Reading an antibody interface on a GFA family protein from Lelliottia

How does an antibody hold a surface that is greasy in one spot, acidic in the next, and edged with bare backbone? That is the problem posed by this site on a GFA family protein from Lelliottia. Valine, leucine and isoleucine side chains offer hydrophobic contact but no direction. Glutamate and aspartate invite positive charge or hydrogen bonds. Stretches of exposed backbone want polar partners. A good binder has to answer all three demands at once, with each side chain in the right place.

Everything here is computed, not measured: models generated the interfaces, and scoring those interfaces gave the predicted effects on binding.

Target sequence: MDLKLSGGCLCGFIRFTAINPVSTHSCSCDICQKHSGCQTAVWLEFHSADVEWTGEGGTPSLYRSSKTSSRAFCVRCGSSLGAIDDAPVTALLSGVFDHNEAVIFSPHAHSFEDMKPDWWRKIMPDTAG
Starting design, heavy chain (VH) and light chain (VL): VH: EVQLVQSGAEVKKPGESLNISCKASGYTFTRRDIAWVRQLPGKGLEWMGIINPFKSETRYSPSFQGQVTISADKSISTAYLQWRSLKASDSAVYYCARGYFVLPMKDLWGRGTLVTVSS VL: QSVLTQPPSVSGAPGQRVTISCAGSSSNIGYRYEVYWYQQLPGTAPKLLIYGNNQRPSGVPDRFSGSKSGTSASLAITGLQAEDEADYYCQSHDSSSPWGGVFGTGTKVTVL

Backbone model:
């Protein structure tokens, strides 16, 4: 039985289906903050072969952010969708999934917690930790 | 047919090494995790550790950290549980079980490998 | 280190209802984690019986039902049959052991 998920950008131009996430984690590094516009990004990682781009716009637009990774976004509405690694891993932001309330979206690991602003940690207590 | 096939029963002496195997078939090995679960005679289930074959990552229960080694060979869809030096207290049935990376649920179990360690 | 507490045994006559409790804590069942149940028939491997607190895999009869409330979960078996005589284990994710979760202590169901 496959854990099947779907999502897409704000305008619907870029859509996807994805199965069986291999990791769910959060990251507060400065690159993730710049990419998402948020203090913490929650990522679901997939084997890239398990992600299918199903929308009118086909595959997302890419920004090559490093030697091994590209940032995926919708050229039409600007939504940040994910990061595609050459290894081949596709990480998708939890917020772009159609339904994200299931426990599989809860992060098992947290990276760069020390990069969260002090003011944000004071109003966002660590209830999972 | 979707299944986990475990290596056969073992009779060993204390101090000997052992490697037992769990071969997966009927599904893509790298899309699911494999956990090892111990059941002491007449006792309940204890998870020992879990391997994510996609990321090549292994996690251990604190009770088993340093006591065993869990590994996998993706080319033959096989997970392993290894002891460097067996103890009599390691006598048990060892199950491998398949699950999902992000859930503890195990939806497919091997038949178990009986390990008997006696002098 | 964490464990889910189950009664060691329960019994019932054929046709009766039995329940098996699974007591946890705020770090597992009382948190947002799901509860799973396994049936282990004598001499066999465990088999998934209930997932997602109350969902039955294909092939599991509807006389098995699960529920969760507060820091506890319960498995109910109605219309008890001789083949239901087995050991039953609950399982939940646990925040202190995030990768492997925690099993219950196990309950032997005896059919009188």
């Amino acid at each position: 039985m496959d854990l099947k998920l779907s999502g897409g950008c704000l305008c619907g131009f870029i859509r996807f289906t994805a199965i069986n996430p291999v990791s769910t984690h959060s990251c507060s590094c400065d690159i993730c903050q710049k990419h998402s516009g948020c203090q913490t990004a929650v990522w679901l990682e997939f084997h890239s072969a398990d992600v299918e781009w199903t929308g009118e716009g086909g595959t997302p637009s890419l920004y090559r952010s490093s030697k091994t990774s590209s940032r995926a976004f919708c050229v039409r509405c600007g939504s940040s969708l994910g990061a595609i690694d050459d290894a081949p891993v596709t990480a998708l932001l939890s917020g772009v999934f159609d339904h994200n309330e299931a426990v599989i979206f809860s992060p098992h690991a947290h990276s760069f917690e020390d990069m969260k602003p002090d003011w944000w940690r004071k109003i966002m207590p660590d209830t999972a930790g | 047919e979707v299944q986990l096939v475990q290596s056969g029963a073992e009779v060993k002496k204390p101090g000997e090494s052992l490697n037992i195997s769990c071969k997966a078939s009927g599904y893509t090995f790298t899309r699911r995790d494999i956990a090892w679960v111990r059941q002491l005679p007449g006792k309940g289930l204890e998870w020992m550790g879990i391997i994510n074959p996609f990321k090549s990552e292994t996690r251990y229960s604190p009770s088993f950290q340093g006591q065993v080694t869990i590994s996998a060979d993706k080319s033959i869809s096989t997970a392993y549980l290894q002891w460097r030096s067996l103890k009599a207290s390691d006598s048990a049935v060892y199950y491998c079980a398949r699950g999902y990376f992000v859930l503890p649920m195990k939806d497919l179990w091997g038949r178990g490998t009986l390990v008997t360690v006696s002098s | 280190q964490s464990v889910l507490t189950q009664p060691p045994s329960v019994s019932g006559a054929p046709g009766q209802r039995v329940t098996i409790s699974c007591a946890g804590s705020s770090s597992n069942i009382g948190y947002r984690y799901e509860v799973y149940w396994y049936q282990q028939l004598p001499g066999t491997a465990p088999k998934l019986l209930i997932y997602g607190n109350n969902q039955r895999p294909s092939g599991v009869p509807d006389r098995f039902s699960g529920s969760k409330s507060g820091t506890s979960a319960s498995l109910a078996i109605t219309g008890l049959q001789a083949e239901d005589e087995a050991d039953y284990y609950c399982q939940s994710h646990d925040s202190s052991s995030p990768w492997g979760g925690v099993f219950g202590t196990g309950t032997k169901v005896t059919v009188l």

Residues are numbered sequentially along each chain. In the starting model, VH Arg31 forms a salt bridge with target Asp50, and VH Lys55 forms one with target Glu45. VH Phe54 covers target Val22, His47 and Val89. VH Val102 and Leu103 sit against target Ile104, while VL Tyr33 and Glu34 lie against target Val103. This design is the first template. Each candidate alters the current template, and its replacements are kept only if it ranks better.

What should we expect from a candidate with VH Arg31 to Leu in CDR-H1 and VH Val102 to Ile in CDR-H3? It ranks worse, and the template stays as it is. Arg31 pairs with target Asp50, and Val102 nestles against target Ser23 and Ile104 while its backbone hydrogen-bonds to His108. The candidate's new contacts cannot be read reliably. Leucine has no charge to offer Asp50, which probably hurts, but the two replacements are not separated.

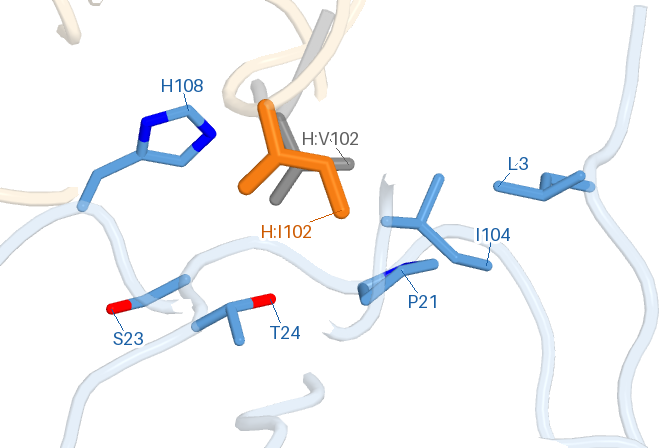
Close-up of VH Val102 to Ile, old side chain gray, new one orange, and target residues Leu3, Pro21, Ser23, Thr24, Ile104 and His108 blue. The close-ups each come from a single predicted structure, whose polar contacts are dashed; the description keeps to bonds found in a majority of the models.

Can four positions change together: VH Asn52 to Phe and Phe54 to His in CDR-H2, with VH Tyr100 to Gly and Phe101 to Met in CDR-H3? This candidate is predicted to impair binding, so none of the four is kept. In the template, the Asn52 side chain hydrogen-bonds to the backbone of target Val22, Phe54 covers Val22, His47 and Val89, Tyr100 reaches Met1 and Leu3, and Phe101 meets Val22. No dependable placement emerges for the new side chains. A likely factor is the loss of polar and aromatic groups that were in use, though no single replacement can be blamed.

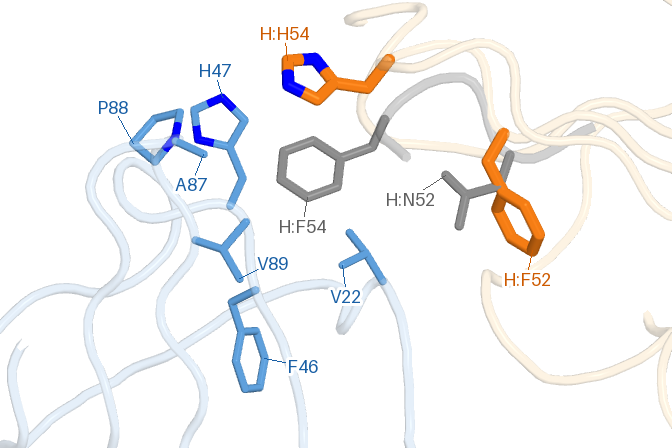
Close-up of VH Phe54 to His and Asn52 to Phe, with the variant laid onto the earlier design's pose and target residues Val22, Phe46, His47, Ala87, Pro88 and Val89 drawn.

What if VH Arg32 to Glu in CDR-H1 is joined by VH Leu103 to Tyr in CDR-H3 and VL Glu34 to Val in CDR-L1? The candidate ranks worse and is set aside. Arg32 had hydrogen-bonded to the backbone of target Met1, Leu103 had rested on Leu3 and Ile104, and Glu34 had leaned on Val103. The model gives no trustworthy view of what replaces these contacts. Tyrosine is bulkier than leucine and may fit poorly at 103, but the other two changes could matter as much.

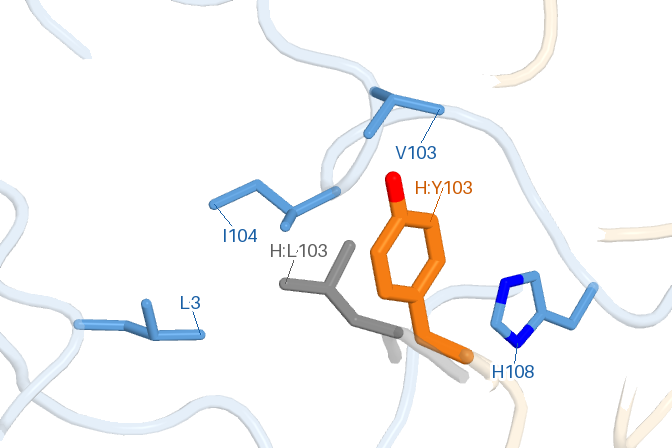
Close-up of VH Leu103 to Tyr, with the variant laid onto the earlier design's pose and target residues Leu3, Val103, Ile104 and His108 drawn.

How does the template respond to VH Lys55 to Tyr in CDR-H2, VH Phe101 to Ser in CDR-H3 and VL Pro98 to Leu in CDR-L3? This one is predicted to improve binding, and all three replacements carry forward. Lys55 had touched target Ser23 and paired with Glu45; Tyr55 instead lies on Val22 and hydrogen-bonds to Glu45. Ser101 still meets Val22, and VL residue 98 keeps only a slight contact with His108. VH Asp107 gains a hydrogen bond to the Met1 backbone, while Tyr100 loses its packing there. Tyrosine plausibly suits position 55 because it serves a greasy neighbor and an acidic one together, but the gain belongs to the set.

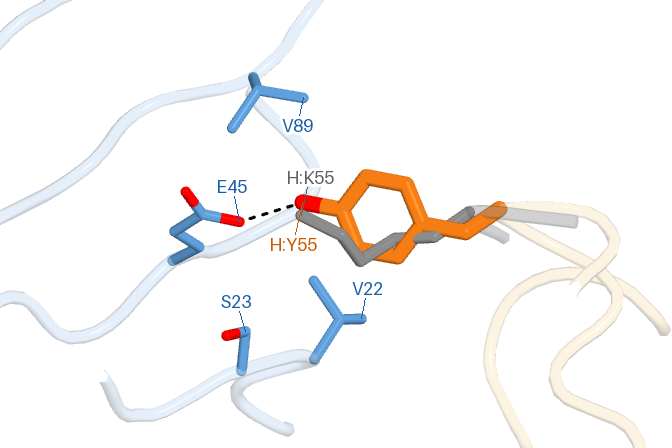
Close-up of VH Lys55 to Tyr, with target residues Val22, Ser23, Glu45 and Val89 drawn.

Does the new template accept a single change in CDR-H3, VH Val102 to Asp? It ranks far worse, and valine stays. Val102 sits among target Pro21, Ser23 and Ile104, and the aspartate finds no reliable placement. With only one replacement, the effect can be assigned to it: a negative charge is probably costly where valine had been making hydrophobic contact.

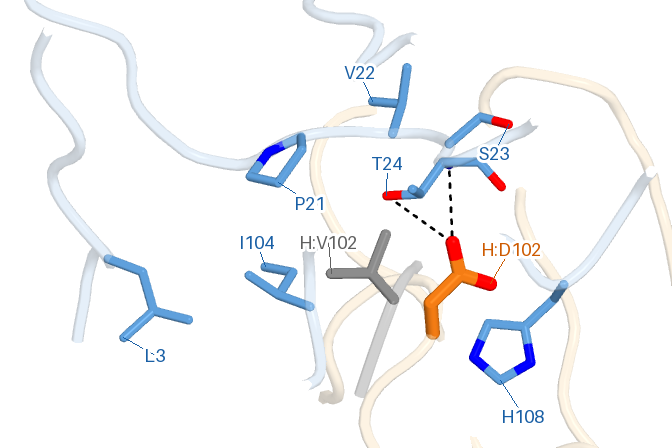
Close-up of VH Val102 to Asp, with target residues Leu3, Pro21, Val22, Ser23, Thr24, Ile104 and His108 drawn.

And another lone change, VH Pro53 to Ile in CDR-H2? The modelled interaction gets stronger, so Ile53 joins the template. Neither proline nor isoleucine makes a lasting contact with the target, so the contacts do not explain the gain.

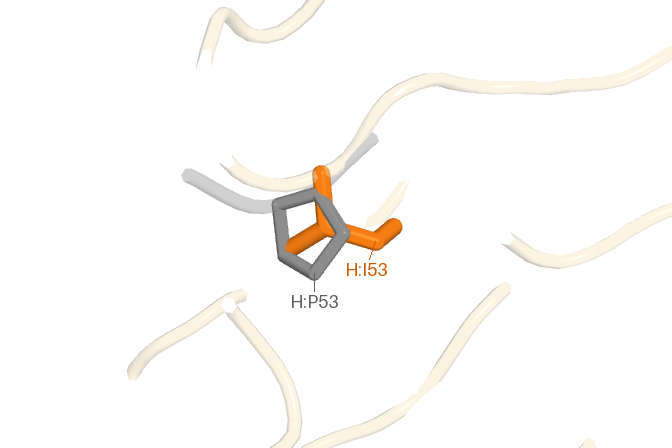
Close-up of VH Pro53 to Ile, with no target residue close enough to be drawn.

What follows from VH Arg98 to Met in CDR-H3 together with VL Glu34 to Trp in CDR-L1? The candidate is expected to be a much weaker binder, and the template is unchanged. Arg98 had only grazed target Met1, and Met98 loses even that. Glu34 had rested on Val103, whereas Trp34 sits on Ala102. Tryptophan's much greater size may disturb the fit here, though the pair leaves the cause open.

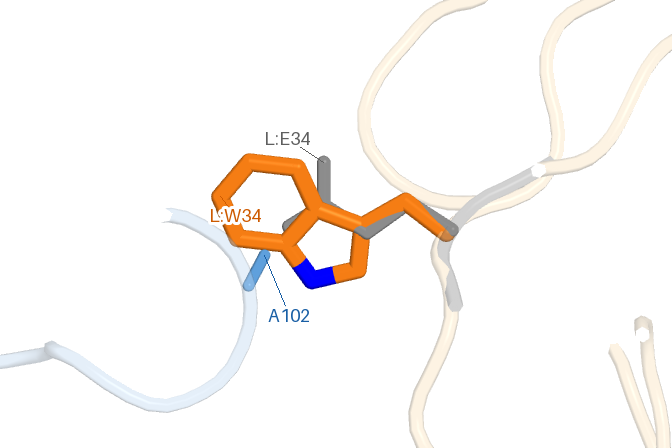
Close-up of VL Glu34 to Trp, with the old binder laid onto the new pose and target residue Ala102 drawn.

Could VH Thr28 to Ile in CDR-H1 and VL Ser97 to Asn in CDR-L3 matter? They rank better as a pair, and both are kept. None of the four side chains, old or new, holds a lasting target contact. Elsewhere, VH Arg32 comes to rest on target Asn20, and Val102 shifts from Ser23 to Thr24. These small moves do not clearly account for the improvement.

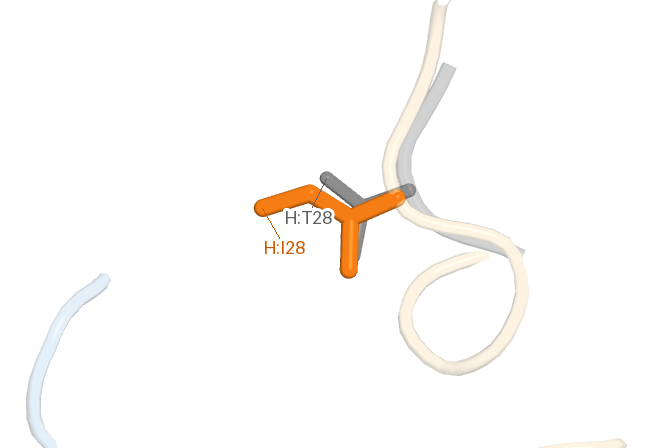
Close-up of VH Thr28 to Ile, with no target residue close enough to be drawn.

What becomes of the template with VH Tyr100 to Asn and Leu103 to Phe in CDR-H3, plus VL Tyr51 to Gln in the framework? It ranks far worse, and the three are dropped. Tyr100 had hydrogen-bonded to the Met1 backbone and covered target Leu3, Leu103 had lain on Ile104, and VL Tyr51 had lain on Met1. The replacement contacts cannot be read with confidence. Two aromatic rings give way to smaller polar groups, a probable loss of hydrophobic cover, but the shares are unknown.

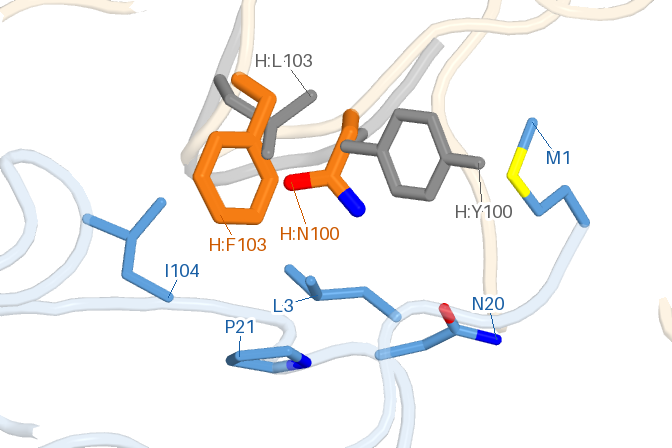
Close-up of VH Leu103 to Phe and Tyr100 to Asn, with the variant laid onto the earlier design's pose and target residues Met1, Leu3, Asn20, Pro21 and Ile104 drawn.

Can CDR-L1 lose two aromatics, VL Tyr31 to Ala and VL Tyr33 to Thr? The predicted binding is about the same, and the template keeps its tyrosines. Tyr31 had no lasting target contact to lose. Thr33 still rests on target Val103, as Tyr33 did, which may be why little changes.

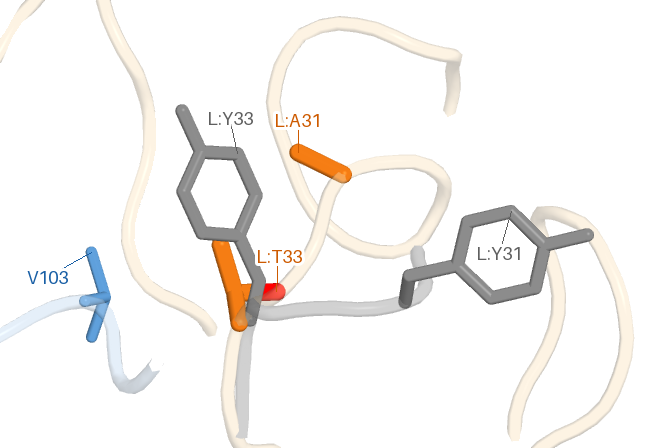
Close-up of VL Tyr33 to Thr and Tyr31 to Ala, with target residue Val103 drawn.

What if VL Tyr33 to Thr returns alongside VH Asp33 to Ser in CDR-H1 and VH Met105 to Leu and Lys106 to Phe in CDR-H3? The candidate ranks better, and all four replacements enter the template. VH positions 33 and 106 have no lasting target contact before or after. Leu105 only brushes Met1 and Leu3 where Met105 had sat firmly on Met1, and Thr33 now grazes Val103. In compensation, VL Glu34 settles on Val103 and VH Arg31 on Asn20, while Arg32 leaves Asn20 and Val102 moves from Thr24 back to Ser23. The mixed contacts do not say which change helps.

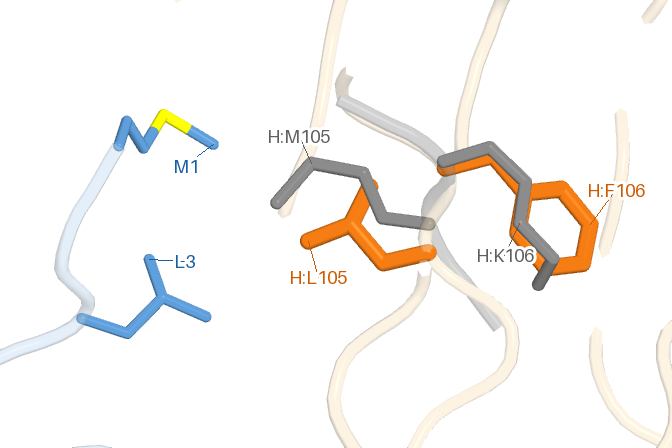
Close-up of VH Met105 to Leu and Lys106 to Phe, with target residues Met1 and Leu3 drawn.

How much rests on the CDR-H2 tyrosine alone, tested by VH Tyr55 to Ala? The candidate is expected to be a weaker binder, so Tyr55 remains. Alanine gives up both the contact with target Val22 and the hydrogen bond to Glu45. Phe54 also loses His47, and Val102 loses Pro21. Alanine is simply too small and nonpolar to do tyrosine's work, which likely explains the drop.

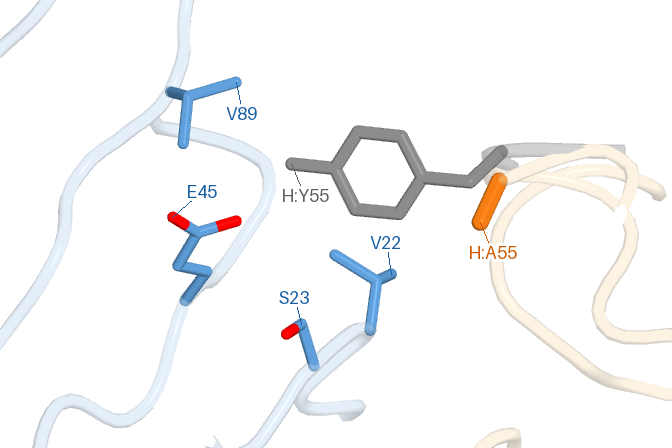
Close-up of VH Tyr55 to Ala, with target residues Val22, Ser23, Glu45 and Val89 drawn.

Would a charge serve better there, with VH Tyr55 to Lys accompanied by VH Arg32 to His in CDR-H1 and VL Arg32 to Gly and Thr33 to Tyr in CDR-L1? This candidate ranks far worse, and nothing is carried over. Lys55 does form a salt bridge with target Glu45 and touches Ser23, and VL Tyr33 regains Val103. Yet VH Arg31 loses Asn20 and its hydrogen bond to His47, and Ser101 loses Val22. Both residues at position 32 had made only slight contacts. Restoring the charge pair evidently does not offset the rest, but the culprit is not isolated.

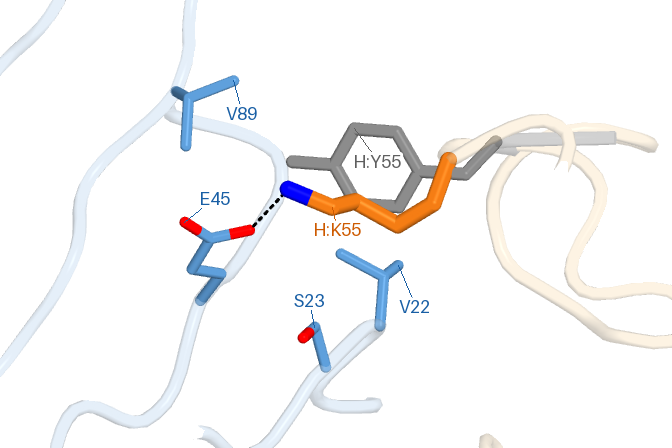
Close-up of VH Tyr55 to Lys, with target residues Val22, Ser23, Glu45 and Val89 drawn.

What do four modest trims do: VH Ser101 to Gly in CDR-H3, VL Tyr31 to Phe in CDR-L1, VL Tyr51 to Phe in the framework and VL Leu98 to Ile in CDR-L3? Together they are predicted to impair binding, and the template holds. Gly101 only skims target Pro21 and Val22, where Ser101 had sat on Val22. Phe31 loses a faint touch on Thr127, Phe51 keeps Met1 but not Leu3, and Ile98 keeps Ser106 but not His108. VH Tyr55 also trades Val22 for Ser23 and Glu45. Several small losses of contact may add up, with no one change singled out.

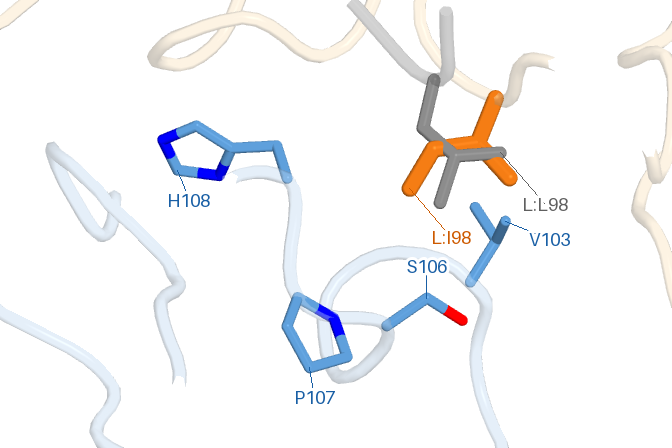
Close-up of VL Leu98 to Ile, with target residues Val103, Ser106, Pro107 and His108 drawn.

Can the framework position take a charge, with VL Tyr51 to Arg beside VL Ser96 to Ile in CDR-L3? The modelled interaction gets much weaker, and both are rejected. Tyr51 lies on target Met1 and Leu3, while Ser96 has no lasting contact. The new side chains have no dependable placement. Swapping an aromatic ring for a charged chain beside hydrophobic residues is a plausible cause, though Ile96 could contribute.

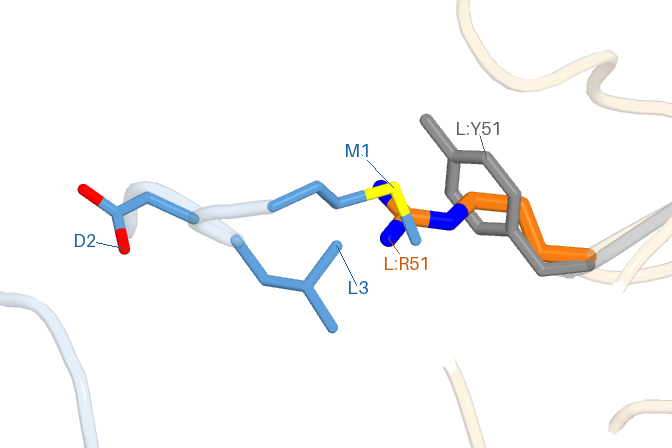
Close-up of VL Tyr51 to Arg, with the variant laid onto the earlier design's pose and target residues Met1, Asp2 and Leu3 drawn.

The template that entered this comparison is therefore the overall best, and it ranks far better than the starting design. It carries VH Ile28, Ser33, Ile53, Tyr55, Ser101, Leu105 and Phe106, with VL Thr33, Asn97 and Leu98.

Final design, VH and VL: VH: EVQLVQSGAEVKKPGESLNISCKASGYIFTRRSIAWVRQLPGKGLEWMGIINIFYSETRYSPSFQGQVTISADKSISTAYLQWRSLKASDSAVYYCARGYSVLPLFDLWGRGTLVTVSS VL: QSVLTQPPSVSGAPGQRVTISCAGSSSNIGYRTEVYWYQQLPGTAPKLLIYGNNQRPSGVPDRFSGSKSGTSASLAITGLQAEDEADYYCQSHDSSNLWGGVFGTGTKVTVL

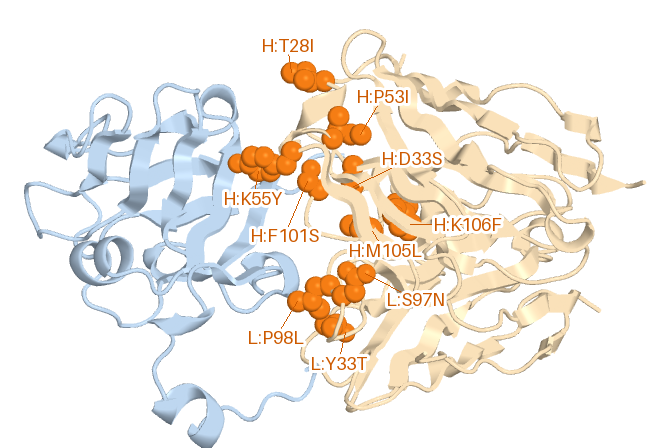
The whole final complex, with the target pale blue, the binder pale orange, and the side chains that differ from the start shown as orange spheres.

What, then, does this target want from a binder? The predictions favor a small hydrophobic residue at VH 102, against target Pro21, Ser23 and Ile104. Valine serves, aspartate alone is strongly disfavored, and isoleucine was tried only beside the loss of Arg31. At VH 55 they favor tyrosine, which meets Val22 and Glu45 together. Alanine alone ranks worse, and lysine ranks far worse in a group.

Other preferences are less certain, because the replacements came in groups. Keeping Arg31 near target Asp50, Asn52 at the Val22 backbone and Phe54 over Val22, His47 and Val89 looks prudent. So does keeping VH Tyr100 at Met1 and Leu3, and Leu103 against Val103 and Ile104. VL Tyr51 belongs to the same class: glutamine, phenylalanine and arginine all appear in candidates that rank worse. VL Glu34 is best left alone too, since valine and tryptophan fare no better in their groups. Serine at VH 101 and leucine at VL 98 arrived in a favorable set, and trimming both accompanies a decline.

VL 33 looks more forgiving, with threonine acceptable. VH Ile53 helps by itself in the predictions without touching the target, a reminder that contacts do not explain everything. Above all, the predictions advise against placing an acid at VH 102 or stripping the side chain from VH 55.